The target was a PqqD family protein from an Oscillospiraceae bacterium, or possibly one domain of it. Its binding site combined strands, a glycine-rich loop and helices, offering hydrophobic side chains alongside lysines and small polar groups. The binder was an antibody Fv, with its heavy chain (HC) and light chain (LC) each numbered sequentially. All structures and effects on binding described here came from computation, not experiment.

Target sequence: MKLKYNFVMNKVADKTVAVAVGDDLANFGGFIKMNDTGAFIFGLLKKDITKEEIINAVMNEYEGVTKPEAEASVSEFLDQLKQSDVIE

Starting binder: VH: QVQLQQPGTDLVKPGASVKLSCKASGYTSKFLMFHWVKQRPGQGLEWIGNIETLFDDPNQNEKFKNKATLTVDKSSSTAYMHLSSLTSEDSAVYYCAILIGQLLYWGQGTTLTVSS VL: DIVMTQSQKFMSTSVGDRVSVTCKASQNVGSRLAWYQQKPGQSPKALIYSASNRASGVPDRFTGSGSGTDFTLTISDVQSEDLTEYFCEQLYSLSSTFGGGTKLEIK

Predicted complex (target, then binder):
Amino acid sequence: MKLKYNFVMNKVADKTVAVAVGDDLANFGGFIKMNDTGAFIFGLLKKDITKEEIINAVMNEYEGVTKPEAEASVSEFLDQLKQSDVIE
Amino acid sequence: QVQLQQPGTDLVKPGASVKLSCKASGYTSKFLMFHWVKQRPGQGLEWIGNIETLFDDPNQNEKFKNKATLTVDKSSSTAYMHLSSLTSEDSAVYYCAILIGQLLYWGQGTTLTVSS
Amino acid sequence: DIVMTQSQKFMSTSVGDRVSVTCKASQNVGSRLAWYQQKPGQSPKALIYSASNRASGVPDRFTGSGSGTDFTLTISDVQSEDLTEYFCEQLYSLSSTFGGGTKLEIK
Repeated sequence: MKLKYNFVMNKVADKTVAVAVGDDLANFGGFIKMNDTGAFIFGLLKKDITKEEIINAVMNEYEGVTKPEAEASVSEFLDQLKQSDVIE
Repeated sequence: QVQLQQPGTDLVKPGASVKLSCKASGYTSKFLMFHWVKQRPGQGLEWIGNIETLFDDPNQNEKFKNKATLTVDKSSSTAYMHLSSLTSEDSAVYYCAILIGQLLYWGQGTTLTVSS
Repeated sequence: DIVMTQSQKFMSTSVGDRVSVTCKASQNVGSRLAWYQQKPGQSPKALIYSASNRASGVPDRFTGSGSGTDFTLTISDVQSEDLTEYFCEQLYSLSSTFGGGTKLEIK
């Protein structure tokens, strides 16, 4: 699975903001504001990646996160992106 | 063609609350970013805030932090702005707009009158 | 907040003239600047995005220029319908802001 559009991501205060670039700006207007965990997952989706790989990456990045917690958090985030048609 | 539908007028009493709506149509994107703008008679444009349908996390002008609450209903492509504790200072035209690319496409506005 | 300043609240011009409306940002906004036209009793209408790109259907006589902090909307061959109000807006930050507006009036 992979993001539909080319995004650049920038930290703005305590949030990360993603904006579509190039030709994709005509098809995706605006910005997506995310917390640190969301931004980490979103960044992984800039390249083709599996849900299991995302779960493993979250567990490696965040100390003290259990596999069920990572699975729940990643699944919820990916479902939101699918509902907004942001991932392939 | 993208279109934004707002009620034309609303009349309310001081101290009451109102919920303004903005329905978007005529587009294919499931991601929508709505902006709200206030304009008092003879005055300039004042940005209130924005909200998008993915995470429902609004950004608001600090001046409106305790006045306006922004929400969105993704299934109906409708944005809402709740204005509380109304005073005569809240009498204005309230525009919604959608950001497409780097440009706002505007609704016709709702004229809110706060009168005793 | 990024303050957008349109230093001229009113400008006098004549049909057929060339007029320039200025907008200054309190900090660098790159090219993330838009221009809008607003006629009395109407909602704003998009003119320029990304500082210099005309919105669809906007006549060639409208041109935008500048980047960073200093921006200009130029109207060549002013028409009578152009004698109305113009606003700039920065779209650089999460909290957008508008300039105070500039009204073009008949000389």

In the starting model, the HC CDR-H2 loop lay against target Ile32, Lys33, Met34 and the helix running through Phe77 to Ser84. CDR-H1 met the target loop around Phe28 and Phe31, while CDR-H3 and CDR-L3 reached target Leu25 and Val17, respectively. Each trial was compared with the parent sequence, meaning the best design up to that point.

## Trial 1: HC L54T/LC L94Y

Applied to this binder, HC L54T/LC L94Y was predicted to be neutral for binding. In CDR-H2, HC Leu54 had rested against target Ile32, Gln80, Leu81 and Ser84. The smaller threonine gave up Ile32 and Leu81 but formed a hydrogen bond with Ser84. In CDR-L3, LC Tyr94 kept the leucine's contacts with target Val17 and Phe31 and extended to Val12 and Lys33. Gains and losses may have cancelled, and the parent sequence stayed unchanged.

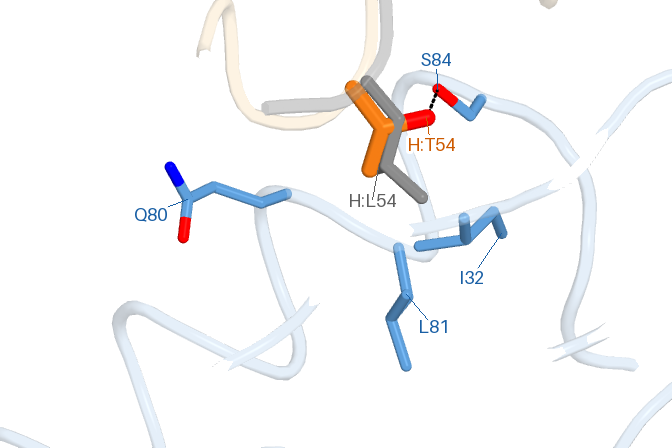
HC L54T beside target Ile32, Gln80, Leu81 and Ser84, with the old side chain gray, the new one orange and target residues blue. Only one of the repeated predictions is pictured each time, with dashes for its possible hydrogen bonds; the description keeps to bonds found in a majority of the models.

## Trial 2: HC L54T/HC D56G/LC S93T

Variant HC L54T/HC D56G/LC S93T had higher predicted affinity than the parent sequence. HC Thr54 again hydrogen-bonded to target Ser84, and neighbouring HC Phe55 picked up target Leu81, which the leucine had covered. Neither HC position 56 nor LC position 93 touched the target consistently, before or after. Glycine may have eased the turn of CDR-H2, but no single substitution could be credited. All three were carried forward.

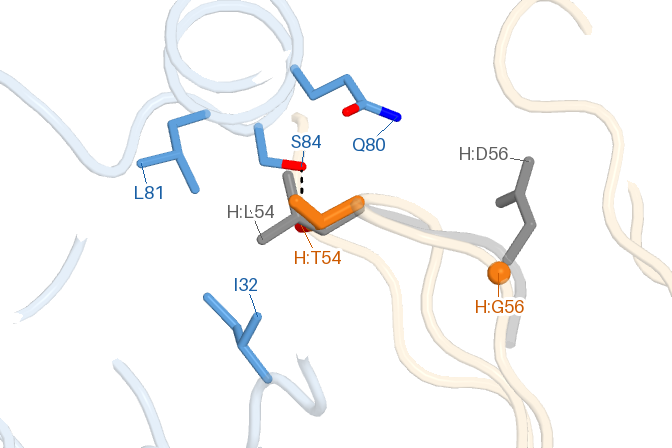
HC L54T/HC D56G, shown with target Ile32, Gln80, Leu81 and Ser84.

## Trial 3: HC T54R/HC N59G

With HC T54R/HC N59G, the binder's modelled hold on the target loosened greatly, and no reliable bound arrangement emerged. In the parent sequence, HC Thr54 hydrogen-bonded to target Ser84, while HC Asn59 touched target Phe31 and hydrogen-bonded to Lys33. A long, charged arginine may have fitted poorly beside the helix, and glycine had no side chain to replace the asparagine's. Either could have been responsible, and neither was kept.

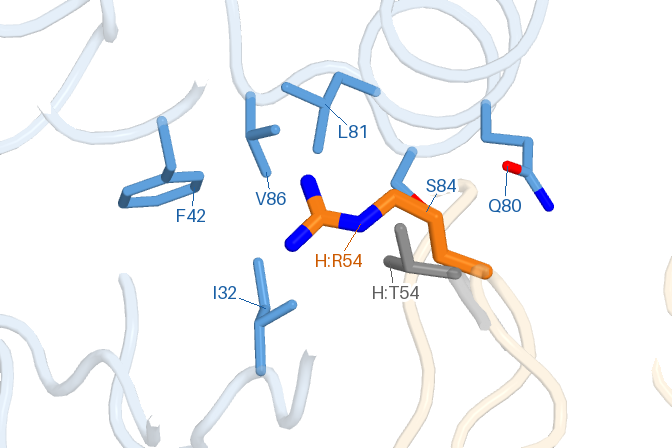
HC T54R laid onto the parent's pose, near target Ile32, Gln80, Leu81 and Ser84.

## Trial 4: HC L99M

Modelling suggested that, upon HC L99M, the binder retained about the same affinity. HC Leu99, in CDR-H3, had lain against target Gly29, and methionine reached both Gly29 and Gly30. Glycines leave their backbone exposed, and either nonpolar side chain could plausibly cover it. The added contact brought no clear advantage, so leucine stayed.

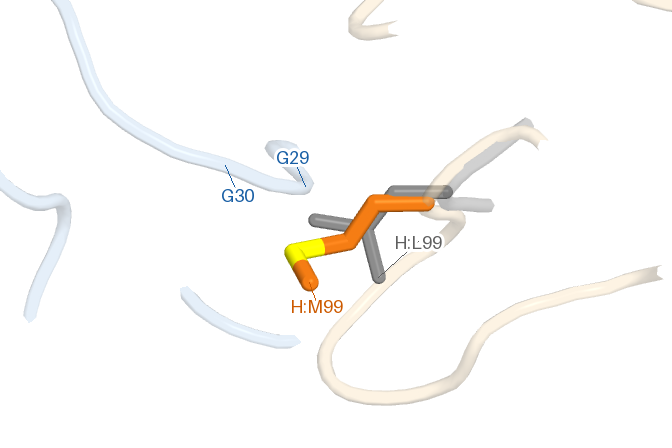
HC L99M next to target Gly29 and Gly30.

## Trial 5: HC L99D

For the HC L99D variant, predicted binding was weaker than that of the parent sequence. Aspartate touched target Gly30 instead of Gly29. Elsewhere, contacts from HC Lys30 to target Gln83 and from HC Asn59 to target Phe31 disappeared, although others formed with target Ile32 and Gln80. Since methionine had been tolerated, the likely problem was a short, charged group partly shielded from water with no positive partner on the target loop. The substitution was dropped.

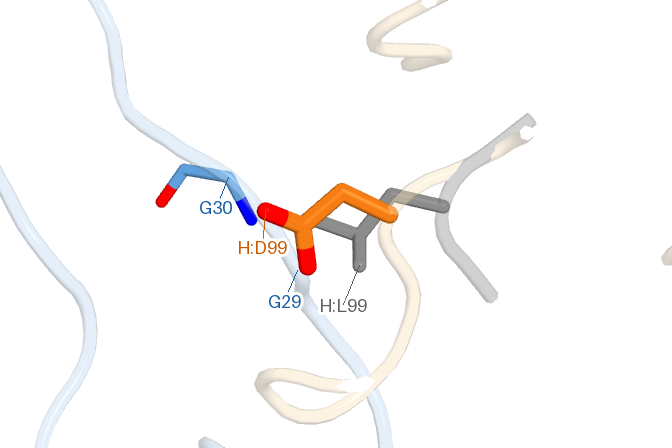
HC L99D next to target Gly29 and Gly30.

## Trial 6: HC L99F/HC L103P

HC L99F/HC L103P sent predicted binding sharply down, leaving the complex without a trustworthy model. HC Leu99 had contacted target Gly29, whereas HC Leu103 had no lasting contact with the target. A rigid ring might have crowded the glycine-rich loop, or proline might have distorted CDR-H3 by restricting its backbone. The trial could not separate these possibilities, and both leucines remained.

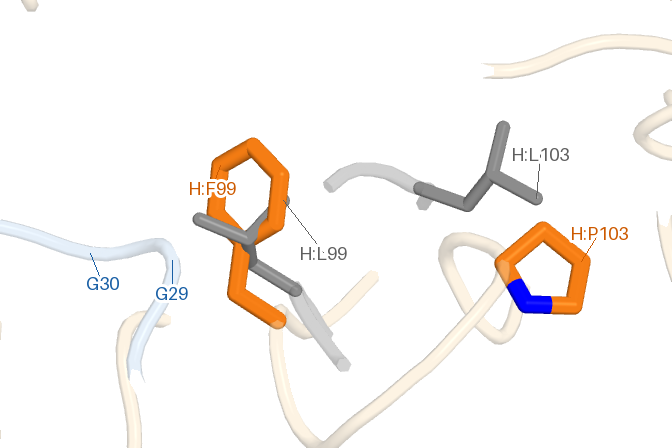
HC L99F/HC L103P laid onto the parent's pose, with target Gly29 and Gly30.

## Trial 7: HC D57Y

HC D57Y was predicted to be beneficial for binding the target. In CDR-H2, HC Asp57 had formed salt bridges with target Lys15 and Lys33. Tyrosine gave these up, yet lay against both lysines and reached Met34, while HC Thr54 gained contact with target Ile32.

Exposed salt bridges often contribute little because water competes for both charges. An aromatic ring can instead cover the hydrocarbon stretch of a lysine, which probably helped here. This variant became the parent sequence.

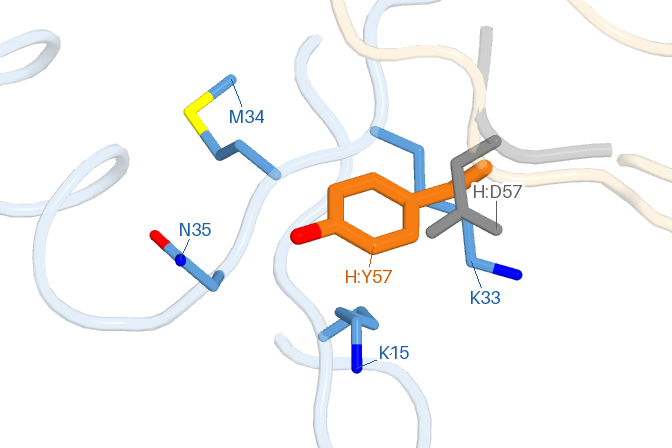
HC D57Y among target Lys15, Lys33, Met34 and Asn35.

## Trial 8: HC F55Y/HC Y57W

Variant HC F55Y/HC Y57W had far lower predicted affinity, and its placement on the target was uncertain. HC Phe55 had occupied a largely hydrophobic patch formed by target Ile32, Met34, Phe77, Gln80 and Leu81. Adding a hydroxyl there may have buried a polar group without a partner. Tryptophan may also have been too bulky for the place HC Tyr57 held beside the target lysines. Both substitutions were discarded.

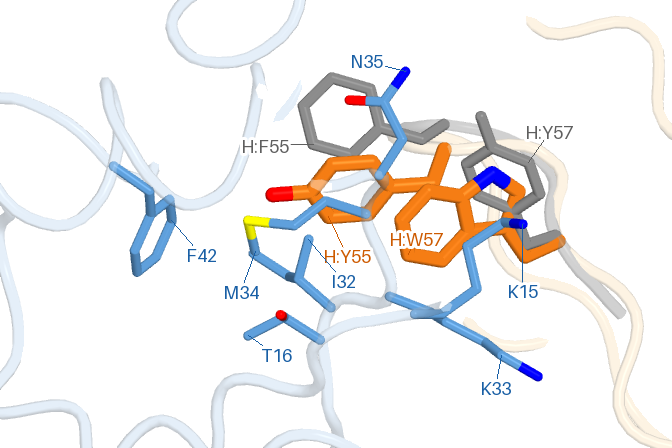
HC F55Y/HC Y57W laid onto the parent's pose, near target Lys15, Ile32, Lys33 and Met34.

## Trial 9: HC F31D/HC N59L

With HC F31D/HC N59L, the predicted grip on the target slackened severely, and the binder could not be placed with confidence. HC Phe31, in CDR-H1, had touched target Phe28 and Ser84, and aspartate was a poor chemical match for that aromatic neighbour. Leucine, meanwhile, could not reproduce the side-chain hydrogen bonding available to HC Asn59 beside target Lys33. Either loss might explain the result, and the parent sequence was retained.

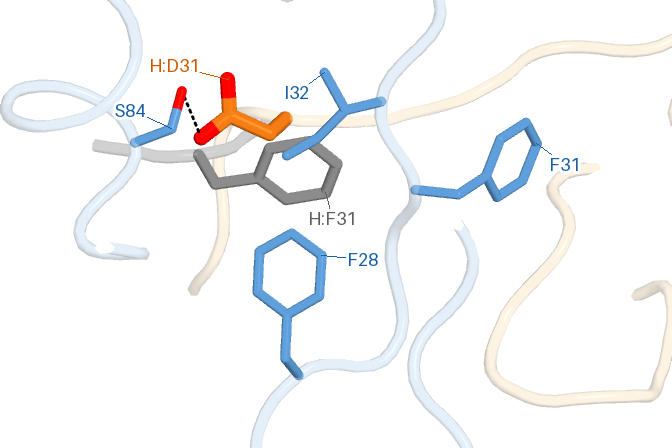
HC F31D with target Phe28, Phe31, Ile32 and Ser84.

## Trial 10: HC T54Q/LC R32Y

Modelling suggested that, upon HC T54Q/LC R32Y, the binder lost much of its affinity, with no dependable structure for the complex. HC Thr54 had touched target Ile32 and hydrogen-bonded to Ser84. Glutamine is also polar, but its longer reach may have misplaced its hydrogen-bonding group. LC Arg32, in CDR-L1, had only grazed target Leu25 and Gly29, though a tyrosine there could still have been disruptive. Neither was adopted.

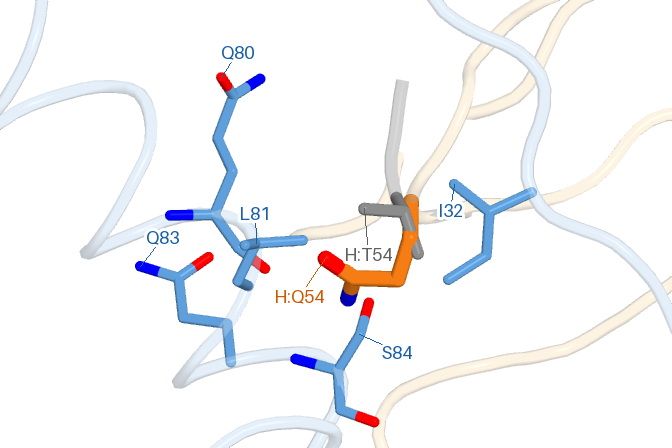
HC T54Q laid onto the parent's pose, near target Ile32, Gln80, Leu81, Gln83 and Ser84.

## Trial 11: HC K30S/HC T54M

The computed binding of HC K30S/HC T54M was much weaker than that of the parent sequence, and no convincing binding mode was found. Serine was probably too short to preserve the contact of HC Lys30 with target Gln83, and methionine lacked the threonine hydroxyl beside target Ser84. Leucine had been accommodated at HC position 54, so the trouble with arginine, glutamine and methionine may have been length more than polarity. Each came with another substitution, however, so this remained tentative. The pair was set aside.

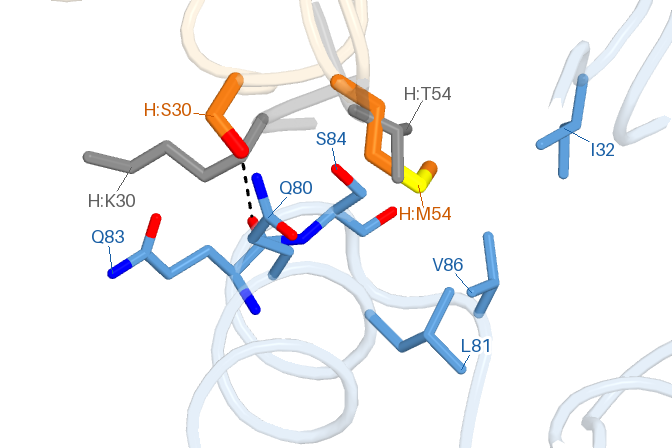
HC K30S/HC T54M, shown with target Ile32, Gln80, Leu81, Gln83 and Ser84.

## Trial 12: HC M33L/LC L94H

HC M33L/LC L94H moved predicted binding up relative to the parent sequence. In CDR-H1, HC Leu33 kept the methionine's contact with target Phe31 but lost Gly30. LC His94 touched only target Val12, whereas leucine had also reached Val17 and Phe31.

The new contacts appeared in CDR-H2, where HC Asn50 and Glu52 met target Phe31 and HC Thr54 gained a backbone hydrogen bond to target Gln80. The pair may have let that loop settle more closely, and both substitutions were carried forward.

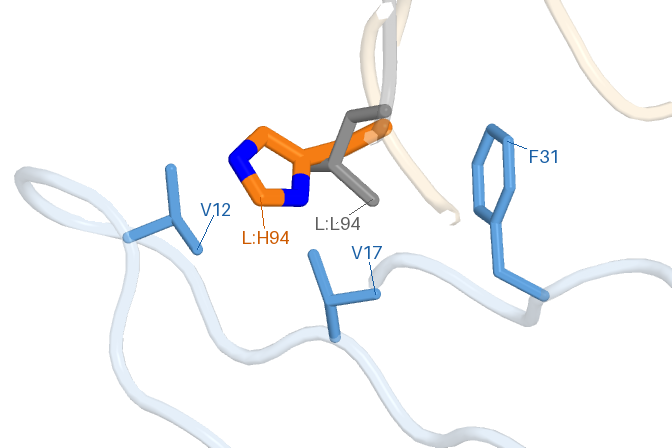
LC L94H beside target Val12, Val17 and Phe31.

## Trial 13: HC S29H/HC F55D

HC S29H/HC F55D was predicted to be highly detrimental to binding, and the modelling settled on no credible complex. HC Ser29 had made no persistent target contact, whereas HC Phe55 had nestled among target Ile32, Met34, Phe77, Gln80 and Leu81. Putting a small, charged group into that greasy patch was the likelier cause, although an effect of histidine on CDR-H1 could not be excluded. Neither substitution was kept.

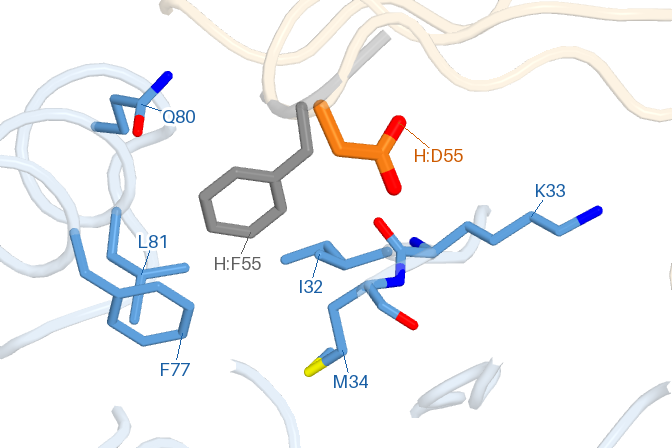
HC F55D laid onto the parent's pose, among target Ile32, Met34, Phe77, Gln80 and Leu81.

## Trial 14: LC G30N/LC L33V

Variant LC G30N/LC L33V showed higher computed affinity than the parent sequence. Neither CDR-L1 position engaged the target consistently, before or after, so direct contacts did not explain the gain. Nearby LC Arg32 did come to rest against target Leu25, suggesting a small adjustment of the loop. Both substitutions entered the parent sequence.

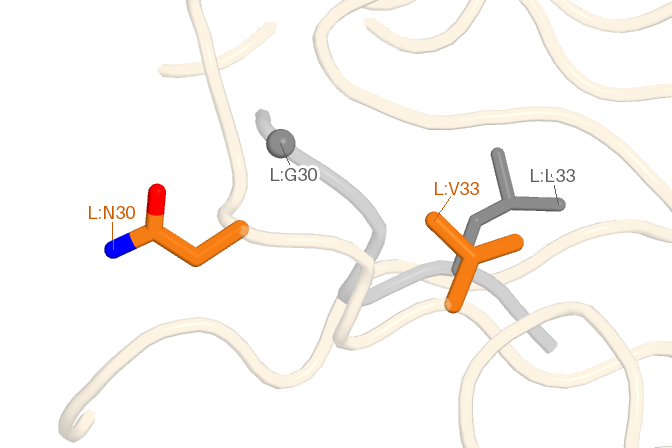
LC G30N/LC L33V, with no target residue close enough to be drawn.

## Trial 15: HC F31L/HC L33V

With HC F31L/HC L33V, the modelled hold on the target loosened greatly. HC Leu31 still touched target Phe28 but no longer Ser84, and HC Val33 still touched target Phe31. Hydrogen bonds were lost elsewhere, from HC Glu52 to the target Lys33 backbone, from the HC Thr54 backbone to target Gln80, and from framework HC Lys74 to target Gln83. Shrinking both CDR-H1 side chains may have shifted how the heavy chain sat. The pair was not retained.

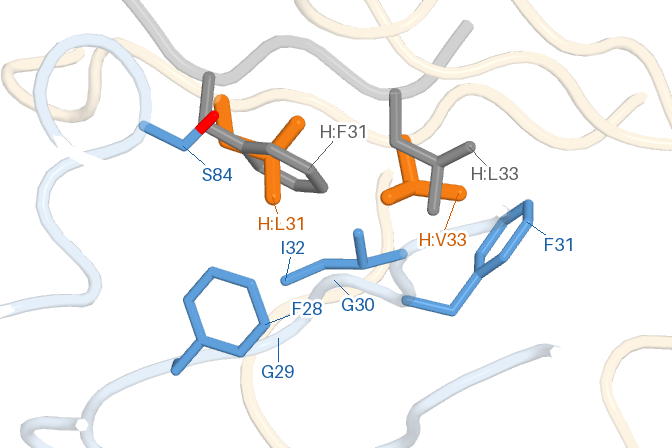
HC F31L/HC L33V, shown with target Phe28, Gly29, Gly30, Phe31, Ile32 and Ser84.

## The final design

The best design came from trial 14 and carried HC M33L/L54T/D56G/D57Y and LC G30N/L33V/S93T/L94H. It was predicted to bind far better than the starting design, with a confidently modelled interface.

Final binder: VH: QVQLQQPGTDLVKPGASVKLSCKASGYTSKFLLFHWVKQRPGQGLEWIGNIETTFGYPNQNEKFKNKATLTVDKSSSTAYMHLSSLTSEDSAVYYCAILIGQLLYWGQGTTLTVSS VL: DIVMTQSQKFMSTSVGDRVSVTCKASQNVNSRVAWYQQKPGQSPKALIYSASNRASGVPDRFTGSGSGTDFTLTISDVQSEDLTEYFCEQLYTHSSTFGGGTKLEIK

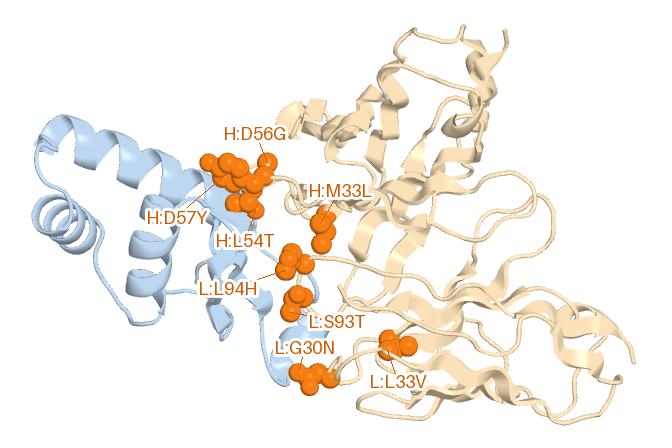
The final complex, with the target pale blue, the binder pale orange and side chains that differ from the start as orange spheres.

## What the target wants

The predictions favored an interface centred on CDR-H2. They preferred phenylalanine at HC 55 for the hydrophobic patch around target Ile32, Met34, Phe77 and Leu81, and tyrosine over aspartate at HC 57 against target Lys15 and Lys33. A compact threonine at HC 54 hydrogen-bonded to target Ser84, and asparagine at HC 59 did so to target Lys33.

Along the target loop, the favored designs placed phenylalanine at HC 31 against Phe28, leucine at HC 33 against Phe31, and leucine or methionine at HC 99 over Gly29. The light chain covered the edge of the site. In the final model, LC Arg32 met target Leu25 and Gly29, LC Thr93 met target Val19, and LC His94 met target Val12, Val17 and Phe31.

The predictions argued most directly against aspartate at HC 99. Other warnings came from paired substitutions and were less certain: long side chains at HC 54, a hydroxyl or charge at HC 55, tryptophan at HC 57, loss of HC Asn59, smaller residues at HC 31 and 33, and phenylalanine at HC 99 with proline at HC 103. Overall, the models favored well-fitted nonpolar and aromatic surfaces supported by short polar side chains, and extra contacts alone did not ensure better predicted binding.